Q: A leucine on one of the target's helices lies against two helices of the starting binder. What are these proteins?

A: The target is a CBS domain-containing protein from Pseudomonadota, possibly just one domain of it, and the binder is an 87-residue minibinder. The structures, and whether binding rises or falls, come from computation and have not been checked by measurement.

Q: The target sequence is: MTSNYHPLPAQNLTGTVRIFQAPAPEHVVLESPALDVMTNFRQVNAAITAPNVAMELANAYMMQHGVRSLFVVNQDHTLIGLITASDILGEKPLRFIQERRVKHNEILVSDIMTPLNNLEAIAIEEVARAKVGDVVSSLRESGRQHALVIEKGVNDIPPTICGIFSLTQIEKQLGTTIIPTEVAKTFAEIEARLAAS

The starting binder, our first parent sequence, is: MRRRYSREERRLLRRLYRAFRRYGRRIYDPYRRQPFDTAWDELAYILALLADPGLPDAYEKFQEIKRLARRYGEEYIDEILDFIRSL

This is the structural model for those sequences.
């Protein structure tokens, strides 16, 4: 059978070869539109996990991929919760171990996650009118590291999470502020000593 | 019987002790890039690793000292340090 397609010529890779990396997000100011600091799930896939994944594996996934949150979905890909680095690296696992008498490596994502009925989100229409400063104020007032963004359903289309704000990402796009350098250096030194052990 | 800690676990406890001594009562750093948001979260994480079913009441002790530290502020830092040393 004659094919209309032909193999492309290929070449061996020699010397130094780089992998393209997308440019860092642009710098913003507090008066910039809030959308400029939203991670848009129409452009970037949300990081996801399953409820029966080991918590330690979810943490490793977050560290490996440079994310601080995972959406927890069931087999039909509907949202059932959110698990964050703060959930895993805070007091929830300690409380869970004492209450359930299990080992740290036996804890599942579903044991630590924030379930859907405890999640809050900002309507995309509010985000569209907001500034970066408004989002920062919301995150600091609530004490949260993340804020979800939701599109209302239309007719038979269910409500959909369309974006997320990360305080850490927003602060990077604003540039470093007045945080004392000694605090940052001290924690960096602690991390370096752990890595060297 | 008193709990024995591995070499790595003792290193973690010494790091935690130093972090609390320096920053434990006033850690409000929203720009931290470390895995932990506060020294309290680091204490809870280390306790969770050490608490593997054989360290009873670790969470209750954590909650008690956290509540007292919140009530008494800076003057309670020595009790927090003594608690960490006792682990």

That leucine is the target's L94, and all edits are in the binder. Take L to E at position 47, in helix 2, where L47 packs on it. Would this mutant be predicted to bind better or worse than the parent sequence?

A: Worse, and it has no reliable pose. A charged carboxylate is probably a poor neighbor for the target's nonpolar leucine.

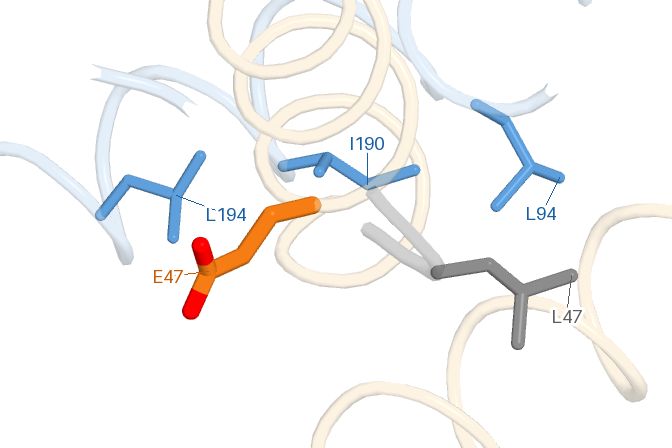
L to E at position 47, overlaid on the parent's pose near target L94, I190 and L194, with the old side chain gray, the new one orange and target residues blue. Each close-up shows one of several predicted models, with close polar atoms joined by dashes; a bond that most other predictions lack is treated as absent in the text.

Q: Is predicted binding impaired by Y to L at position 45, where the helix 2 tyrosine rests on target L89?

A: Yes, impaired, with no convincing placement on the target. Leucine is hydrophobic too, so the ring's size or flat shape may matter.

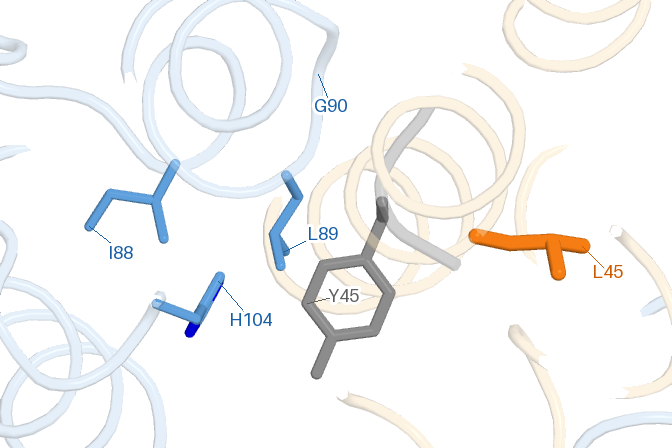
Y to L at position 45, overlaid on the parent's pose near target I88, L89, G90 and H104.

Q: In helix 1, P30 has no steady target contact. With P to R at position 30, would the mutant be expected to bind less well?

A: No, it is predicted to bind far better, and becomes the parent sequence. R30 forms a salt bridge with target E56. The pose shifts: binder A48 leaves target P93, while binder Q34 hydrogen-bonds to target N59 and packs on M63 and L89. The charge pair and the repositioning may both contribute.

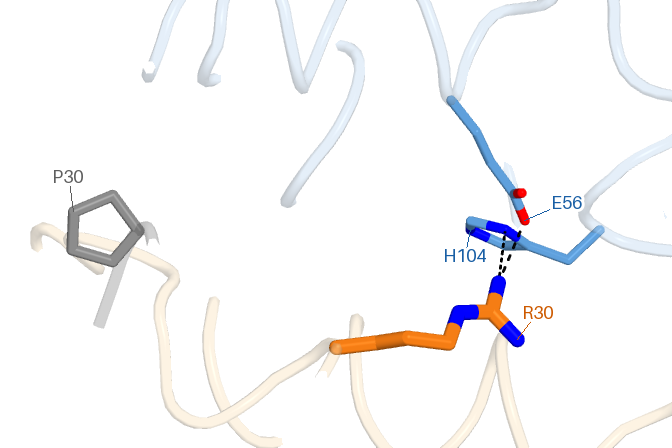
P to R at position 30 near target E56 and H104, with the old binder overlaid on the new pose.

Q: Next come W to E at position 40, L to Y at position 47, A to M at position 48 and A to L at position 69. L47 and A48 pack on target L94; the others lack steady contacts. Should this count as a predicted gain of binding?

A: No, it loses heavily and yields no dependable pose. Larger side chains may crowd target L94, but no single edit can be blamed.

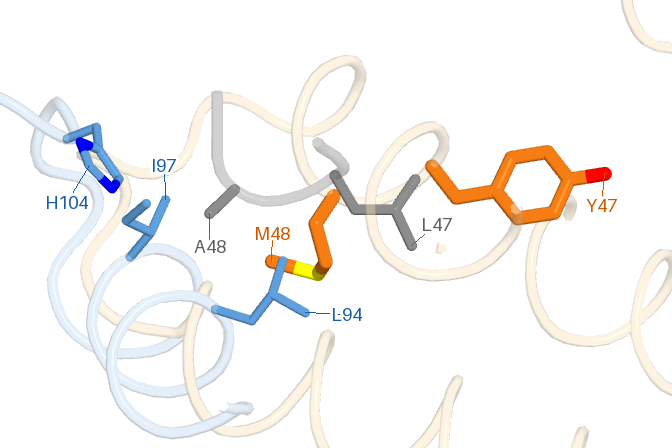
A to M at position 48 and L to Y at position 47, overlaid on the parent's pose near target L94, I97 and H104.

Q: In helix 2, A44 touches target G90 and A48 touches target L94. Is predicted binding better or worse with A to G at position 44 and A to F at position 48?

A: Better, and both edits carry forward. F48 packs on target M55, P93, L94, I97 and H104, with a backbone hydrogen bond to H104, while G44 only grazes the target. As the pose shifts, binder D41 hydrogen-bonds to target S86, and binder Y45 and target L89 form a hydrogen bond between their backbones. Binder Q34 and L49 lose contact with target M63 and H104, respectively. The ring plausibly fills a hydrophobic patch and glycine may allow a closer approach, though their effects cannot be separated.

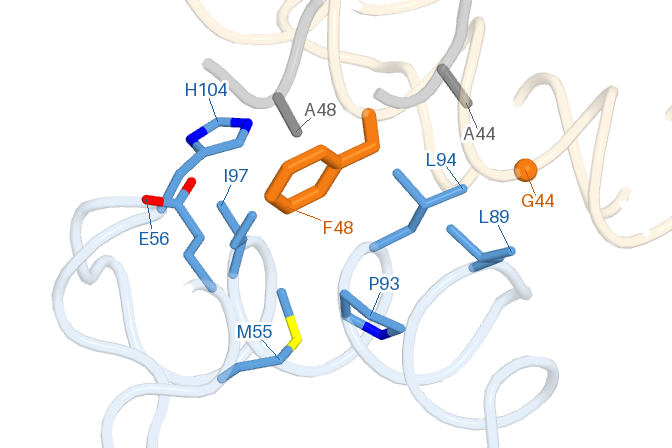
A to F at position 48 and A to G at position 44, with target M55, L89, P93, L94, I97 and H104.

Q: In the binder's loop, Q34 hydrogen-bonds to target N59 and packs on L89, while D37 makes a salt bridge with target R68 and a hydrogen bond with T168. Do Q to Y at position 34 and D to Q at position 37 impair predicted binding?

A: Yes, severely, leaving no credible pose. Losing the amide at 34, the charge at 37 or both could undo the loop's polar contacts.

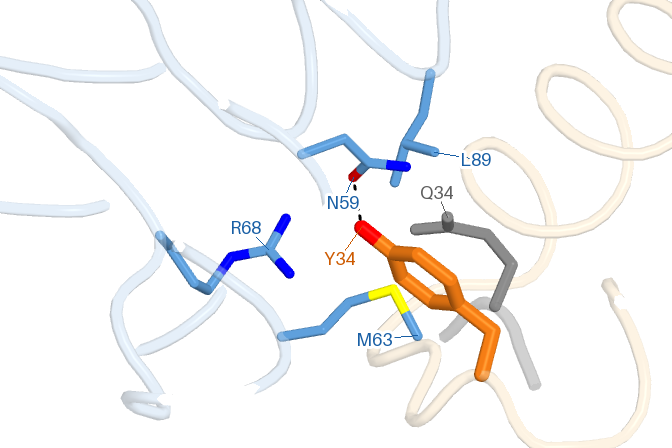
Q to Y at position 34, with target N59, M63, R68 and L89.

Q: Consider D to N at position 37, Y to I at position 45, F to M at position 62 and E to G at position 75. D37 pairs with target R68, Y45 holds target L89, F62 packs on target E91 and L94, and E75 has no steady partner. Is this mutant expected to bind less well?

A: Yes, much less well, and its placement is uncertain. It gives up a charge and two aromatic rings at the interface, any of which might matter.

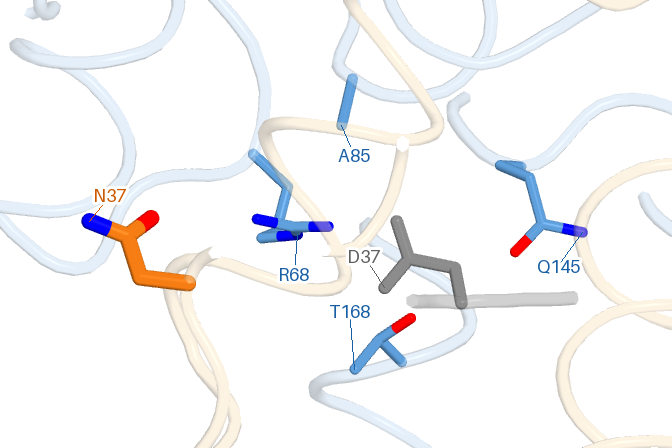
D to N at position 37, overlaid on the parent's pose near target R68, A85, Q145 and T168.

Q: E64, in helix 3, makes no steady target contact. Is E to D at position 64 a predicted gain?

A: No, a loss. D64 also lacks a partner, and the pose shifts so that binder F48 reaches target I107. The contacts do not explain the result, though aspartate generally favors helices less than glutamate does.

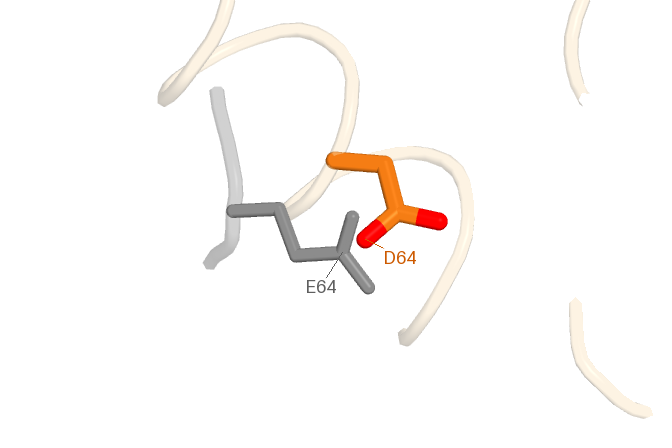
E to D at position 64, with no target residue close enough to draw.

Q: Now take R to E at position 14, P to I at position 35, L to V at position 47 and F to Y at position 83. P35 packs on target M63 and R68, with a backbone hydrogen bond to R68, and L47 meets target L94. R14 and F83 only brush the target. Is predicted binding better or worse?

A: Far worse, with no trustworthy pose. Removing proline may loosen the loop, and valine may fall short of target L94, but the causes are entangled.

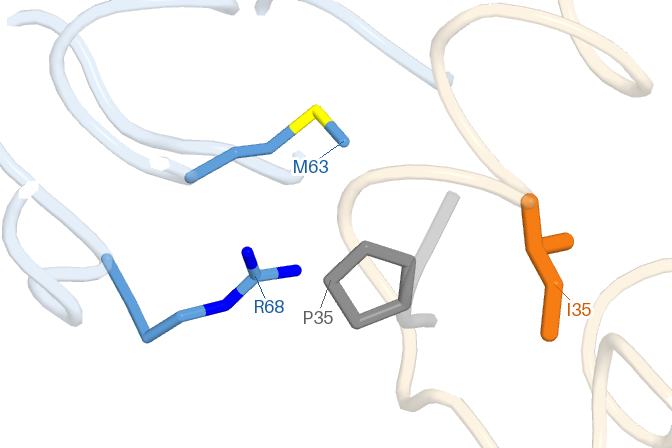
P to I at position 35, overlaid on the parent's pose near target M63 and R68.

Q: Those same contacts of P35 and L47 are in play with P to R at position 35 and L to F at position 47. Is predicted binding impaired?

A: Yes. R35 keeps the backbone bond to target R68 but loses the packing, while F47 still meets target L94. The shifted pose adds contacts elsewhere but breaks the backbone bond between binder Y45 and target L89. Proline's compact ring may suit this spot better than a positive charge beside the target's arginine.

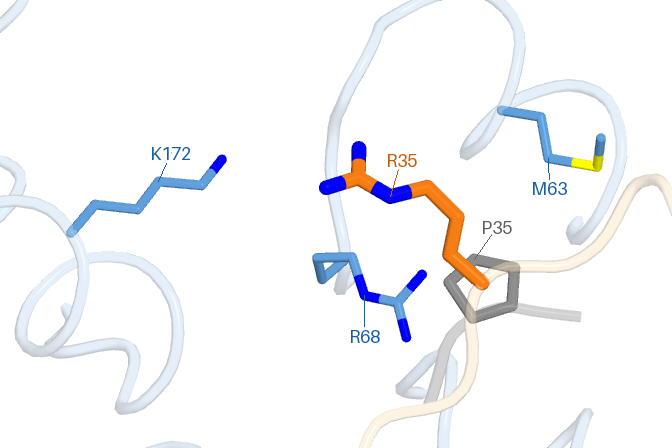
P to R at position 35, with target M63, R68 and K172.

Q: In helix 2, D41 hydrogen-bonds to target S86 and packs on it and L89, while G44 skims target L89, G90 and L94. With D to E at position 41 and G to L at position 44, is weaker binding expected?

A: Yes, far weaker. E41 gains a salt bridge with target R68 and stays on L89 but leaves S86, and L44 finds no steady contact. The pose moves, costing binder P35 and Y45 their backbone bonds to the target. The longer side chains may push the helix out of place.

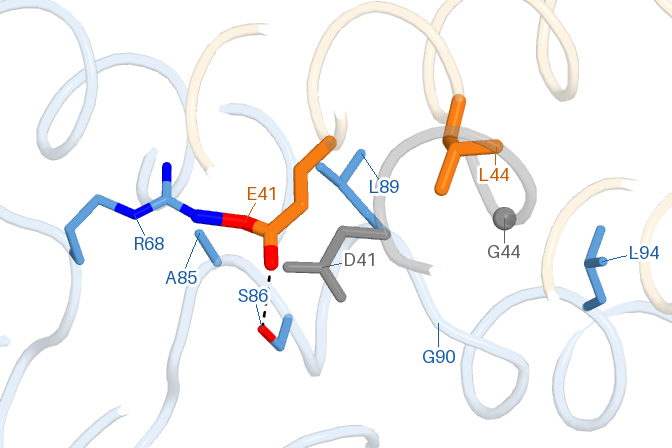
D to E at position 41 and G to L at position 44, with target R68, S86, L89, G90 and L94.

Q: D37 engages target R68 and T168, while the binder's own S86, in helix 4, has no steady contact. Do D to Q at position 37 and S to H at position 86 make a predicted gain?

A: No, a loss. Q37 hydrogen-bonds to and packs on both target residues, and H86 finds no partner. Even with new contacts from binder F48 and Q63, a neutral amide may not make up for the salt bridge, though the second edit clouds that reading.

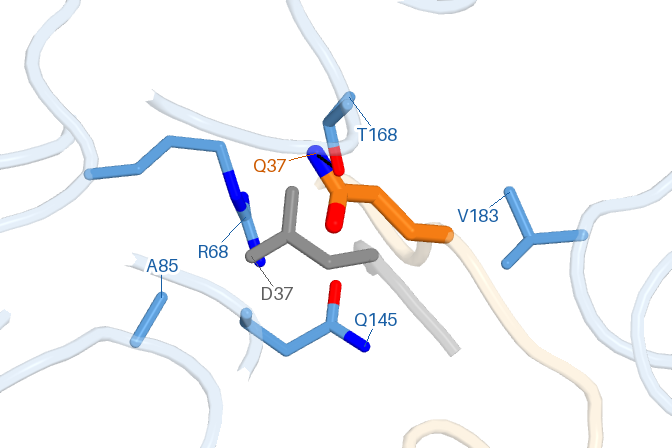
D to Q at position 37, with target R68, A85, Q145 and T168.

Q: What about Q to V at position 34, Y to M at position 59, E to Y at position 75 and F to Y at position 83? Q34 contacts target N59 and L89, Y59 lies on target L94, R95 and Q98, and the helix 4 pair touch little or nothing. Is predicted binding better or worse?

A: Far worse, and no pose is convincing. Valine cannot make glutamine's side-chain hydrogen bond and methionine lacks tyrosine's broad face, so either could contribute.

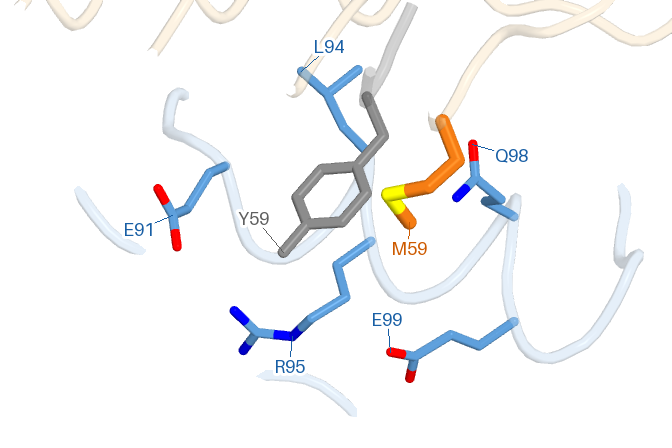
Y to M at position 59, overlaid on the parent's pose near target E91, L94, R95 and Q98.

Q: F48 covers the target patch from M55 to H104, while F83 just grazes target E191 and L194. Do F to S at position 48 and F to M at position 83 impair predicted binding?

A: Yes, greatly, and the binder sits differently. S48 reaches only target P93 and L94, and M83 has no steady contact. Leaving that hydrophobic patch largely uncovered is the likelier cause.

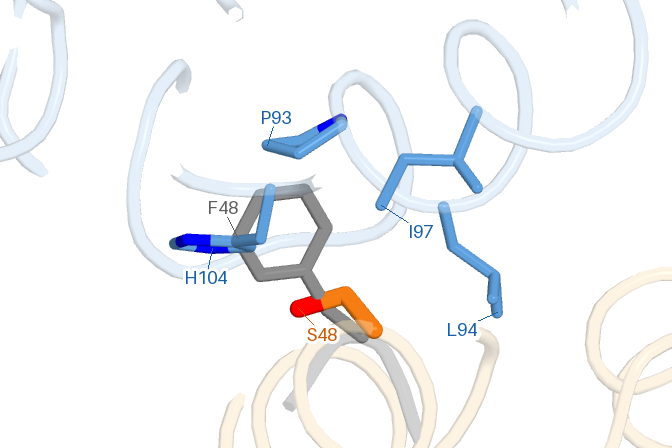
F to S at position 48 near target P93, L94, I97 and H104, with the old binder overlaid on the new pose.

Q: Take Y to E at position 17, P to E at position 53, E to H at position 60 and Q to R at position 63. Y17 and P53 lack steady contacts; in helix 3, E60 brushes target Q98 and Q63 brushes target E91. Would this mutant be expected to bind less well?

A: No, it is predicted to bind better, and becomes the parent sequence. R63 forms a salt bridge with target E91, H60 still brushes Q98, and E17 and E53 have no steady partners. The pose shifts, bringing binder Y59 onto target E91 and breaking binder R30's bridge to target E56. The new charge pair is a plausible contributor, but is not isolated.

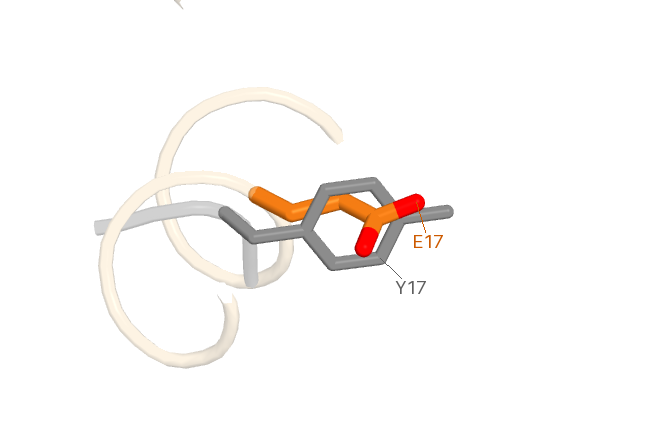
Y to E at position 17, with no target residue close enough to draw.

Q: The loop residue T38 lightly touches target Q145, and G44 skims target L89, G90 and L94. Should T to S at position 38 with G to S at position 44 count as a predicted gain?

A: No, it loses binding. S38 has no steady contact, while S44 hydrogen-bonds to the backbone of target L89 and packs on G90. Binder F48 and D52 gain contacts in the shifted pose, but binder R63 loses its bridge to target E91. Even a small side chain at 44 may move the helices unfavorably.

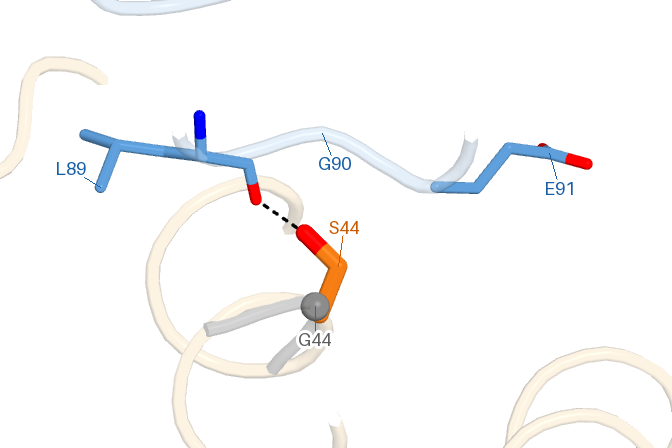
G to S at position 44 near target L89, G90 and E91, with the old binder overlaid on the new pose.

Q: Consider D to V at position 41, D to M at position 52, A to P at position 58 and E to D at position 75. D41 contacts target S86 and L89, D52 packs on target H104, and A58 and E75 graze target L94 and K185, respectively. Is predicted binding better or worse?

A: Far worse, with no reliable pose. Valine cannot keep the hydrogen bond to target S86, and proline may distort helix 3; either could be responsible.

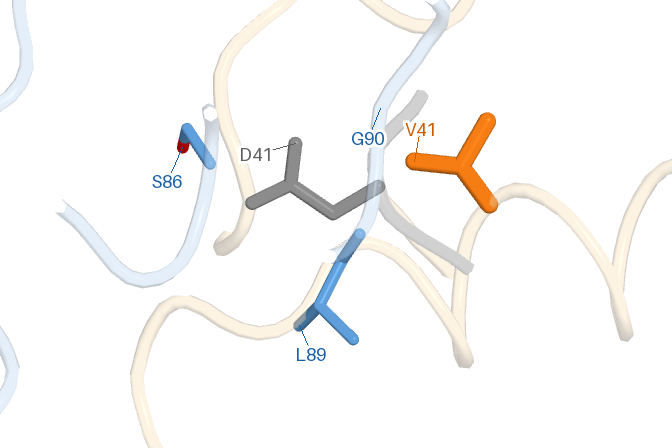
D to V at position 41, overlaid on the parent's pose near target S86, L89 and G90.

Q: Q34 bonds to target N59, and F48 fills the patch around target P93 and I97. Do Q to M at position 34 and F to K at position 48 impair predicted binding?

A: Yes, severely, and the binder cannot be placed with confidence. The edits remove a hydrogen-bonding amide and put a charge at a largely nonpolar patch, both probably unfavorable.

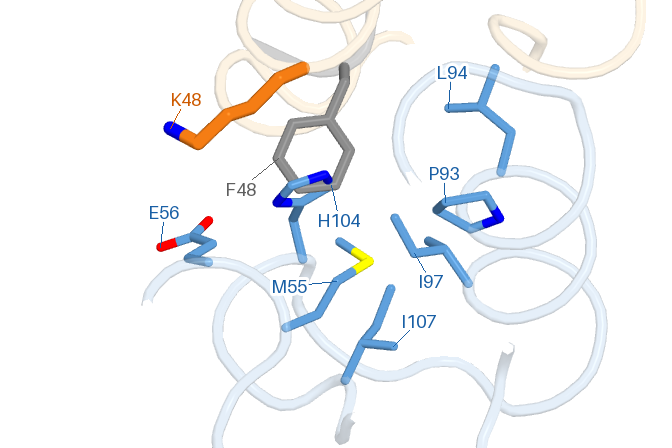
F to K at position 48, with target M55, P93, L94, I97 and H104.

Q: Which design comes out best?

A: The parent sequence carrying E17, R30, G44, F48, E53, H60 and R63. It is predicted to bind far better than the start, with a confidently modelled interface.

Its sequence is: MRRRYSREERRLLRRLERAFRRYGRRIYDRYRRQPFDTAWDELGYILFLLADEGLPDAYHKFREIKRLARRYGEEYIDEILDFIRSL

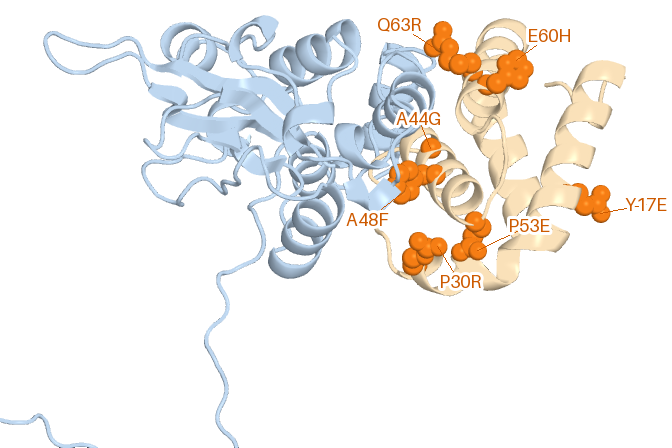
The final complex, with the target pale blue, the binder pale orange and side chains that differ from the start as orange spheres.

Q: What does this target want from a binder?

A: The predictions favor nonpolar cover for the target's L89 and L94 and the patch beside them. On the binder, that means F36 and Y45 against the first leucine, L47, Y59 and F62 against the second, and a large aromatic ring at 48. Glycine at 44 accompanies the best fit.

Around that core they favor Q34 for target N59, P35 and a negative D37 for target R68, a short D41 for target S86, and positive R63 and K66 for target E91. Binder R30 brings a large predicted gain, although its salt bridge does not persist.

They disfavor charge at 47, a smaller aliphatic residue at 45, polar residues at 48, bulk at 44 and a neutral residue at 37, though only the first two rest on single edits. Added contacts alone do not ensure better predicted binding, especially when a shifted pose breaks existing salt bridges or backbone hydrogen bonds.